A nanobody against RNA pyrophosphohydrolase: how changes in the binding loops affect the predicted complex

The target is RNA pyrophosphohydrolase from Pseudomonadota, a Nudix-family enzyme that trims the 5′ end of RNA; the chain used here may be one domain of it. The binder is a nanobody of 125 residues. Residues are numbered sequentially along each chain as shown, not by an antibody numbering scheme.

Target sequence: MRTRPAARILVLNPEDRILLFRYTFNDGPLAGQDYWATPGGGVEKDESFEQAAQRELLEETGLVHDIGREIGQHAPVFQIPSGEFVKADERYFMIRTPSNTICQDRLSSLEKIYLNQHHWWSQAELLSTTETIFPEKLMELLEPFLEA
Starting nanobody: QVQLVESGGGSVQAGGSLRLSCAASGTILIDYTFGWFRQAPGKEREGVAALNANSGKAYYADSVKGRFTVSLDNAKNTVYLQMNSLKPEDTALYYCAAKLIIPGGGWGFGGMDYWGQGTQVTVSA

Co-folded model of the target and the binder:
Amino acid sequence: MRTRPAARILVLNPEDRILLFRYTFNDGPLAGQDYWATPGGGVEKDESFEQAAQRELLEETGLVHDIGREIGQHAPVFQIPSGEFVKADERYFMIRTPSNTICQDRLSSLEKIYLNQHHWWSQAELLSTTETIFPEKLMELLEPFLEA
Amino acid sequence: QVQLVESGGGSVQAGGSLRLSCAASGTILIDYTFGWFRQAPGKEREGVAALNANSGKAYYADSVKGRFTVSLDNAKNTVYLQMNSLKPEDTALYYCAAKLIIPGGGWGFGGMDYWGQGTQVTVSA
Repeated sequence: MRTRPAARILVLNPEDRILLFRYTFNDGPLAGQDYWATPGGGVEKDESFEQAAQRELLEETGLVHDIGREIGQHAPVFQIPSGEFVKADERYFMIRTPSNTICQDRLSSLEKIYLNQHHWWSQAELLSTTETIFPEKLMELLEPFLEA
Repeated sequence: QVQLVESGGGSVQAGGSLRLSCAASGTILIDYTFGWFRQAPGKEREGVAALNANSGKAYYADSVKGRFTVSLDNAKNTVYLQMNSLKPEDTALYYCAAKLIIPGGGWGFGGMDYWGQGTQVTVSA
């Protein structure tokens, strides 16, 4: 089983809501299914996980922020379109932004349509949703950073 | 081991056409989103076109829409970039890249898992 390194960022606003992006339809390993995921993506050649996190944060949200230290790991197994199983080696980082504003100017107009929704999810929403959320252990990763 | 090898670069006059090829080995195309990137001297590398090989959906930077077309040939395990109506500002080193179709990876230009070595395109006035 091959391993794919990825960096992901927990982006919290002042209300302790977390930023997720919606991935719609045909482009996932589960064709015809929608899901939500944290900002992030694969680690490129000659990048550290920290460098990948900063790059993905800038590319997907427009935010320039100190990425800090890795705050968690998750290693889910996904089936890709051919039917092969791949282990995602995910390293998690966390930042707090002062507002809900994001800027995706580095993406083409067409890319913005296909990364077409974001939402700032509350804890209550995450606990009650029937939608597919990645990572599956998102609440476990978030708990140390949320106020009781 | 996944490897990507670009070919088809060269010199052409403005208004001309070129077709770039990206031969993939060590994998099959359907698992990947492929991207074409370019880097001109003194500029950042930028995404030009992308193709999700599973869905067949293609995406283009605004600067190349209507002029460039990305396609694939599964039998040859090759991705193509057809470049028409070329302009001097299209002069750059062109790269092929690929990323796995996996949750949270999305499609778009970021997070490429594999890169080719590049092929030069030069467009003279």

Both the structures and the effects on binding described below are presumably sensible estimates from a structure prediction model; none has been measured.

The site on the target combines three kinds of surface. One is nonpolar, formed by F25, P29, L30, F78, P81 and F134. The second is acidic, with E56, E59, E60 and E111 on helices and E44 on a loop nearby. The third is a basic edge at R2, R4 and R8. In the starting design, the nanobody's CDR1 lies along target S82, where D31 hydrogen-bonds to both the side chain and the backbone, while Y32 hydrogen-bonds to R2. CDR2 contributes N54 against P81 and Y59 against L110 and Y114. CDR3 does most of the work: L100, I101, I102 and P103 cover nonpolar surface, D113 forms a salt bridge with R4, and W107 rests on the target's Y114.

The first design carries N54F + W107R + F109L, one mutation in CDR2 and two in CDR3. Together they are predicted to stabilize the complex, and all three are carried forward. N54 touches only P81 on the target, whereas F54 also reaches D27 and G28. W107 gives up its contact with the target's Y114; R107 instead lies against F21, Y23, E60 and L115, and its backbone hydrogen-bonds to E60. F109 scarcely meets the target, while L109 rests on L110. A positive side chain beside acidic E60 is a plausible part of the gain, but the three mutations are not separated.

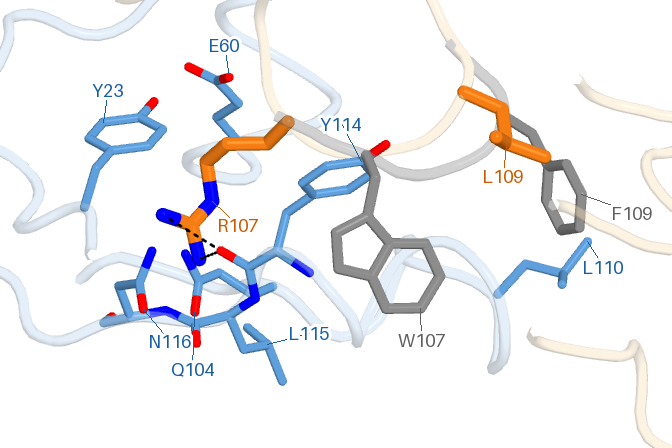
W107R and F109L with target residues Y23, E60, Q104, L110, Y114, L115 and N116; the old side chains are gray, the new ones orange and the target's residues blue, with the old binder laid onto the new pose. Only one of the repeated predictions is pictured each time, with dashes for its possible hydrogen bonds; the text follows the consensus of the predictions, so the two can differ.

The next design adds G108L + G110S, replacing two CDR3 glycines near the acidic helices. Predicted binding is improved again, and both mutations join the best design so far. G108 has almost no contact with the target, but L108 covers L110, I113 and the target's Y114. G110 merely lies near the helix, and S110 hydrogen-bonds to E56. Elsewhere, Y59 now hydrogen-bonds to D27. The likely benefit is that side chains fill space the glycines leave empty, one nonpolar and one polar, though their shares cannot be told apart.

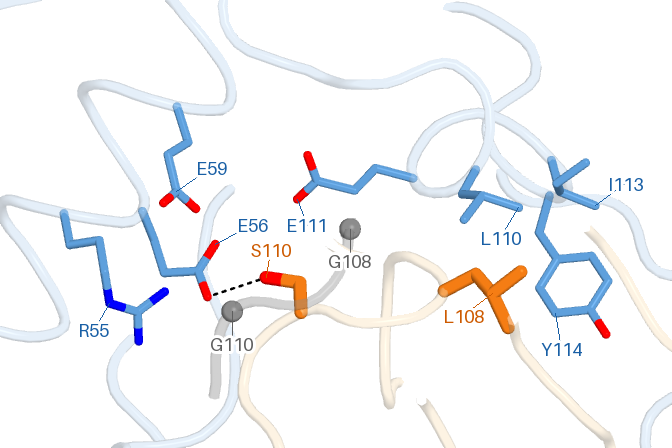
G110S and G108L with target residues R55, E56, E59, L110, E111, I113 and Y114.

Y59R + I101F come next, one in CDR2 and one in CDR3. This pair is predicted to be harmful, and the best design so far stays as it is. Y59 hydrogen-bonds to D27 and touches I113; R59 does neither and rests on L110 instead. At 101, isoleucine meets P29, L30 and P81, and the larger phenylalanine keeps the two prolines but loses L30. The lost hydrogen bond to D27 may contribute, but the design does not show which mutation matters more.

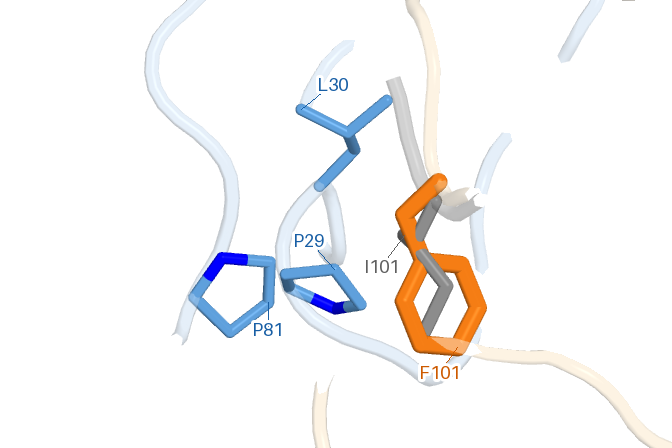
I101F with target residues P29, L30 and P81.

Another design combines P103Y + G104Y + L108H, all in CDR3. It is predicted to destabilize the complex strongly, and none of the three is kept. In the best design so far, P103 sits among L30, F78 and F134, the backbone of G104 hydrogen-bonds to R8 and Y35, and L108 covers L110, I113 and the target's Y114. With the mutations, the model cannot place these side chains with confidence, so no new contacts can be read. Two bulky tyrosines in place of a proline and a glycine may simply be too large here, but histidine at 108 could also share the blame.

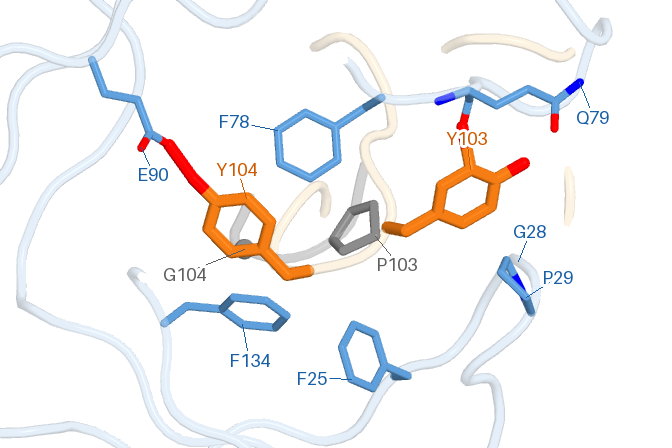
P103Y and G104Y with target residues F25, G28, P29, F78, Q79, E90 and F134.

R107Y + Y114S change two CDR3 positions that both make polar contacts. Predicted binding is reduced, and the best design so far is retained. R107 forms salt bridges with E56, E59, E60 and E111, despite lying close to the target's R55, which is also positive. Y107 keeps contact with E60 and gains several neighbours, including F21 and L115, along with a hydrogen bond to Q104, but it has no charge to offer the glutamates. At 114, the nanobody's tyrosine hydrogen-bonds to R2, and the smaller serine makes no lasting contact. Loss of the positive charge is a reasonable suspect, with the loss at 114 a possible second.

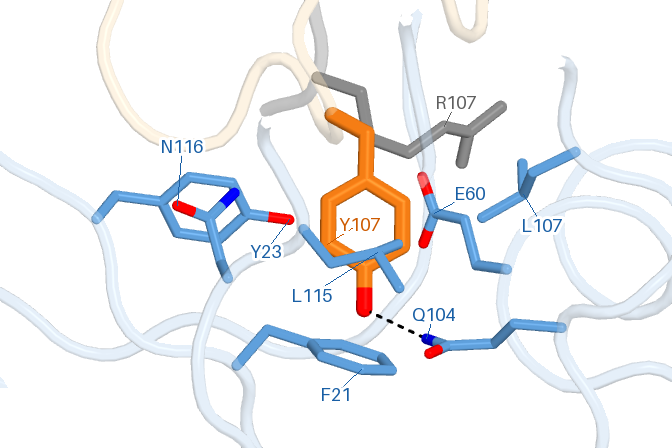
R107Y with target residues F21, Y23, E60, Q104, L107, L115 and N116.

P103M + G106W again alter the middle of CDR3. The pair is predicted to be very harmful and is not carried forward. M103 makes no stable contact, so the nonpolar contacts of P103 with L30, F78 and F134 disappear. W106 finds new neighbours in A6, R8 and G41, but the backbone hydrogen bond from position 106 to Y35 is gone. The hydrogen bond between Y59 and D27 is lost as well. A tryptophan in place of glycine is a large intrusion and may shift the loop, though the two mutations cannot be judged separately.

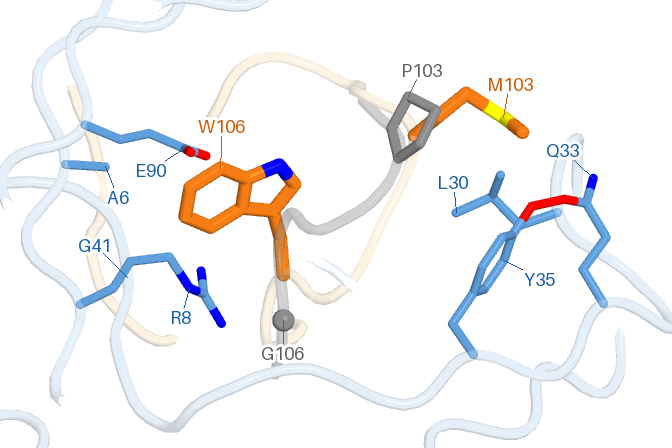
G106W and P103M with target residues A6, R8, L30, Q33, Y35, G41 and E90.

I28D + K57A lie in CDR1 and CDR2, near the edge of the contact area. Predicted binding is essentially unchanged, and the best design so far stands without them. I28 touches S82, a contact that D28 does not keep. K57 rests against D27, and the much smaller A57 still does. Neither the nonpolar side chain at 28 nor the positive charge at 57 therefore appears to contribute much, unless one effect hides the other.

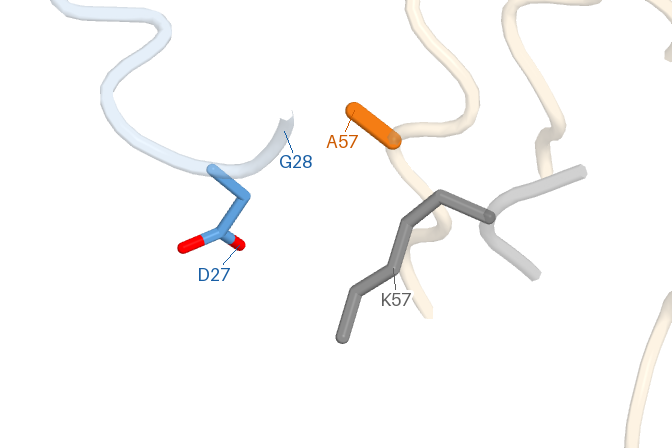
K57A with target residues D27 and G28.

T33I + L109I make one position in CDR1 more nonpolar and reshape another in CDR3. Predicted binding is improved, and both mutations are carried forward. T33 has no stable contact with the target, and I33 only just reaches the target's Y114. L109 touches L110, while I109 touches both L110 and E111. N52 also gains a hydrogen bond to the target's Y114, whereas the backbone hydrogen bond from G104 to Y35 is lost. The direct changes are small and do not fully explain the gain; a slightly better fit at 109 is one possibility.

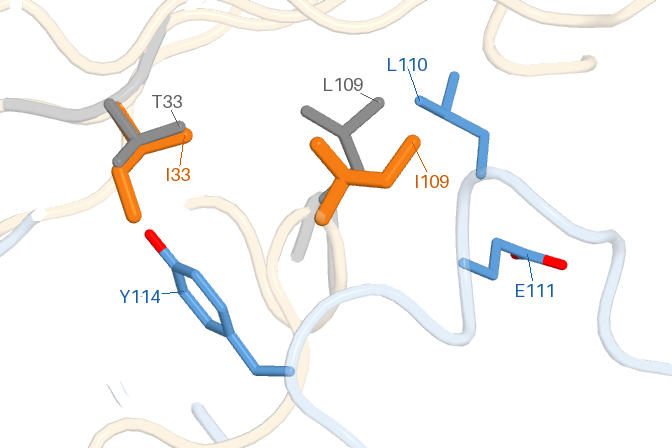
L109I and T33I with target residues L110, E111 and Y114.

Y32F + P103F place phenylalanine in CDR1 and CDR3. The design is predicted to destabilize the complex strongly, so Y32 and P103 remain. Y32 hydrogen-bonds to R2, and phenylalanine, lacking the hydroxyl group, cannot replace that bond. P103 again occupies the nonpolar site formed by L30, F78 and F134. Neither new side chain is placed with confidence, so the contacts do not show which mutation does the damage.

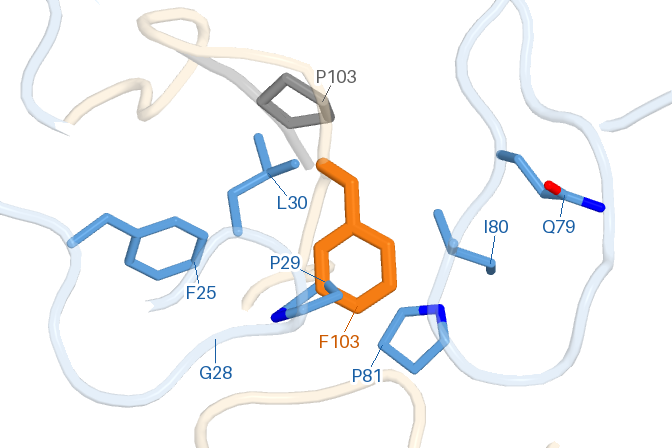
P103F with target residues F25, G28, P29, L30, Q79, I80 and P81, the variant laid onto the earlier design's pose.

I101M + I109Y exchange two CDR3 isoleucines for larger side chains. They are predicted to be very harmful, and the best design so far keeps both isoleucines. I101 meets F25, P29 and P81; M101 holds the prolines but loses F25. I109 rests on L110 and E111, while Y109 only grazes E111. R107 gains a salt bridge with E111, which evidently does not compensate. The larger tyrosine may fit poorly at 109, but the flexible methionine at 101 could also contribute.

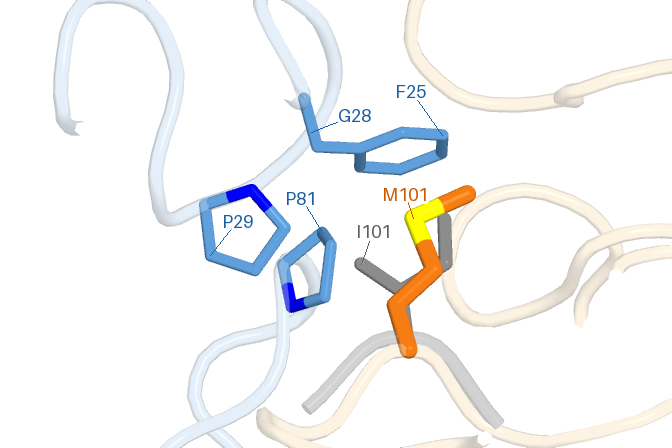
I101M with target residues F25, G28, P29 and P81.

Y32Q + K99Y affect CDR1 and the start of CDR3, both near the target's basic edge. Predicted binding is greatly reduced, and neither mutation is kept. Y32 hydrogen-bonds to R2, whereas K99 hardly meets R4, a residue of the same charge. The new side chains have no confident position. Glutamine is polar but not aromatic, so losing the ring at 32 may matter; the contacts themselves leave the result unexplained.

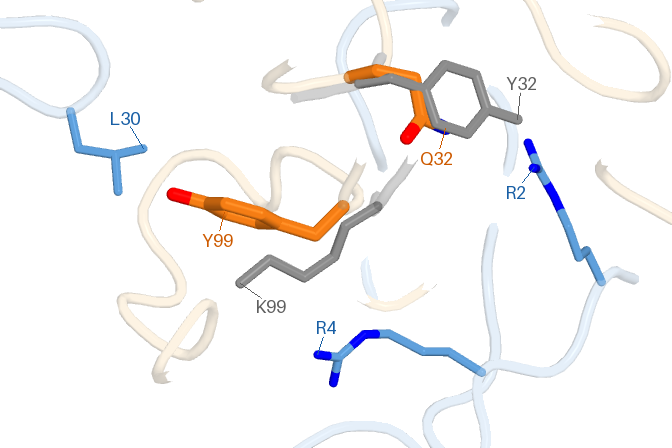
K99Y and Y32Q with target residues R2, R4 and L30.

I33R + I101Y bring a charge into CDR1 and a larger aromatic ring into CDR3. This design is predicted to be very harmful, and the best design so far is unchanged. I33 lies at the margin of the target's Y114, and I101 covers F25, P29 and P81. Neither replacement is placed with confidence. A charged arginine may suit position 33 poorly, and tyrosine is bulkier and more polar than the isoleucine it replaces at 101, but the two effects remain entangled.

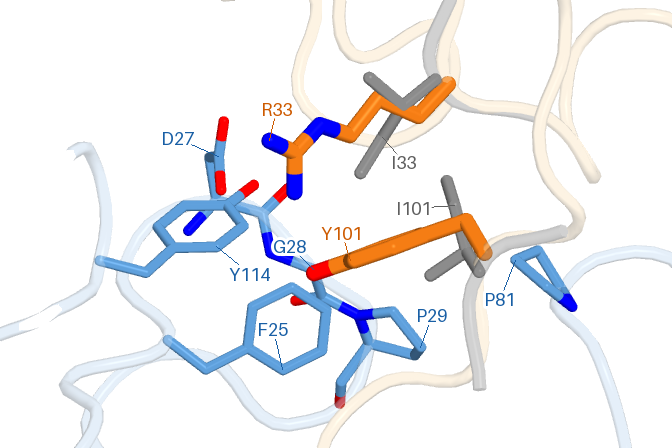
I101Y and I33R with target residues F25, D27, G28, P29, P81 and Y114, the variant laid onto the earlier design's pose.

F54L + I109F exchange one nonpolar side chain for another in CDR2 and CDR3. The pair is predicted to be harmless, leaving binding about the same, and it is not carried forward. F54 touches G28, P29 and P81, while L54 retains only P81. F109 keeps L110 but loses E111. N52 exchanges its hydrogen bond to the target's Y114 for one to the backbone of P29, which may offset some of the losses. Both positions seem to accept more than one nonpolar side chain, at least in this combination.

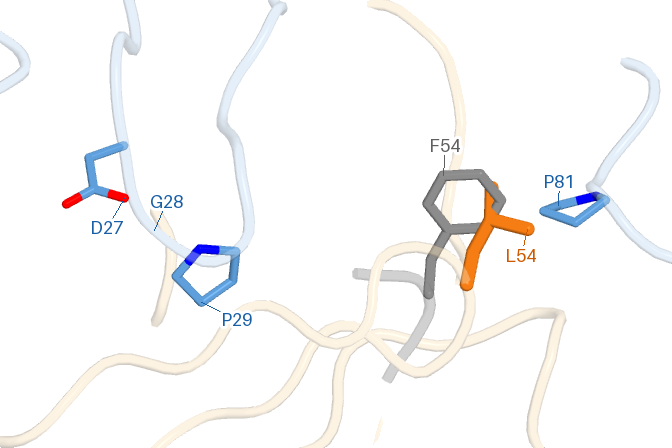
F54L with target residues D27, G28, P29 and P81.

F54P + I102L test the same CDR2 position with proline and a CDR3 position with leucine. They are predicted to destabilize the complex strongly, and F54 and I102 stay. P54 barely reaches P81 and loses G28 and P29. L102, by contrast, keeps R4 and F78 and adds V86. The contacts therefore point more towards position 54, where the small, rigid proline covers little surface, but a harmful effect of leucine at 102 is not excluded.

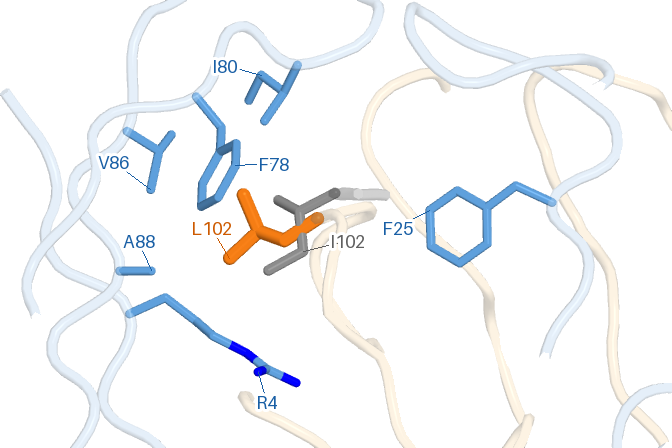
I102L with target residues R4, F25, F78, I80, V86 and A88.

Y59E + L100I + I101L combine a new negative charge in CDR2 with two subtle nonpolar exchanges in CDR3. Predicted binding is greatly reduced, and all three are left out. E59 loses the hydrogen bond to D27 and the contact with I113, resting on L110 instead. I100 keeps R4 and V86 and adds I80, but L101 retains only P29 of the three residues that I101 covers. Placing a glutamate where tyrosine meets acidic D27 is a likely source of harm, although the loss of contact at 101 may add to it.

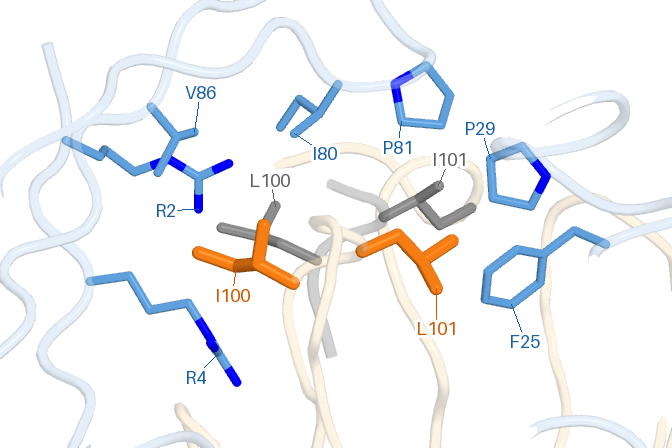
L100I and I101L with target residues R2, R4, F25, P29, I80, P81 and V86.

K57R + M112L change a CDR2 lysine and a CDR3 methionine. The design is predicted to be very harmful, and the best design so far is kept. R57 holds the same contact with D27 and the same charge as lysine. At 112, the backbone hydrogen bond to E44 is lost, and L112 only skims V43, E44 and K45. That loss makes 112 the more likely source of harm, but these modest changes do not fully account for so large an effect.

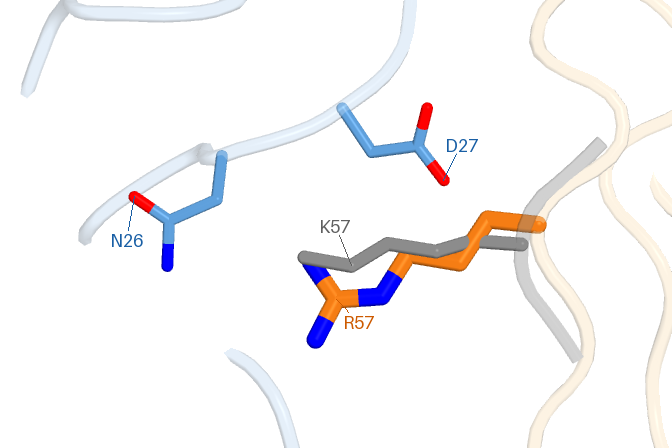
K57R with target residues N26 and D27.

The overall best design is therefore the one reached with T33I + L109I. Relative to the start it carries T33I, N54F, W107R, G108L, F109I and G110S, and its predicted binding is far better.

Final nanobody: QVQLVESGGGSVQAGGSLRLSCAASGTILIDYIFGWFRQAPGKEREGVAALNAFSGKAYYADSVKGRFTVSLDNAKNTVYLQMNSLKPEDTALYYCAAKLIIPGGGRLISGMDYWGQGTQVTVSA

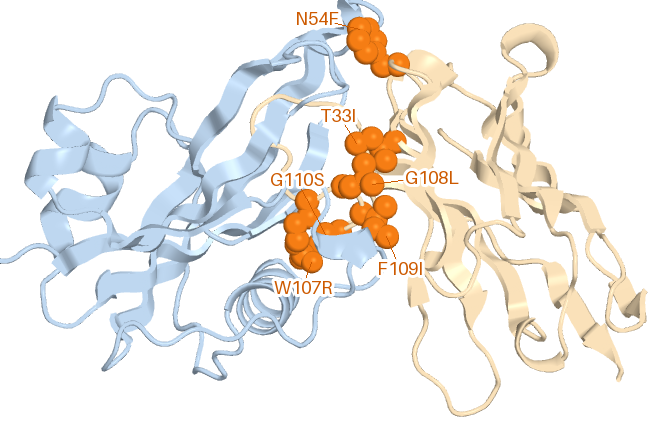
The whole final complex, with the target in pale blue, the binder in pale orange and the side chains that differ from the start shown as orange spheres.

Taken together, the predictions favor a binder that matches each part of this site in character. Against the target's acidic helices they favor a positive side chain at 107, where arginine forms salt bridges with E56, E59 and E60. Nearby, nonpolar side chains at 108 and 109 suit L110, I113 and Y114; at 109 leucine, isoleucine and phenylalanine all appear usable, while tyrosine belongs to a much worse design.

Against the nonpolar surface, the predictions favor keeping I101 and P103. Every replacement tried at either position falls in a worse design, though always alongside other mutations. Position 54 favors a nonpolar side chain with some reach, phenylalanine or leucine rather than proline. At the polar contacts, the safest choices are Y59 beside D27 and Y32 beside R2, since no substitute at either position appears in a successful design. D31 and D113, which bind S82 and R4, are never varied, so their importance is only inferred from their contacts.

The main things to avoid are charge at 59, bulk in the 103–106 stretch of CDR3, and the loss of positive charge at 107. Positions 28 and 57 look more forgiving, since aspartate and alanine there leave predicted binding unchanged when introduced together.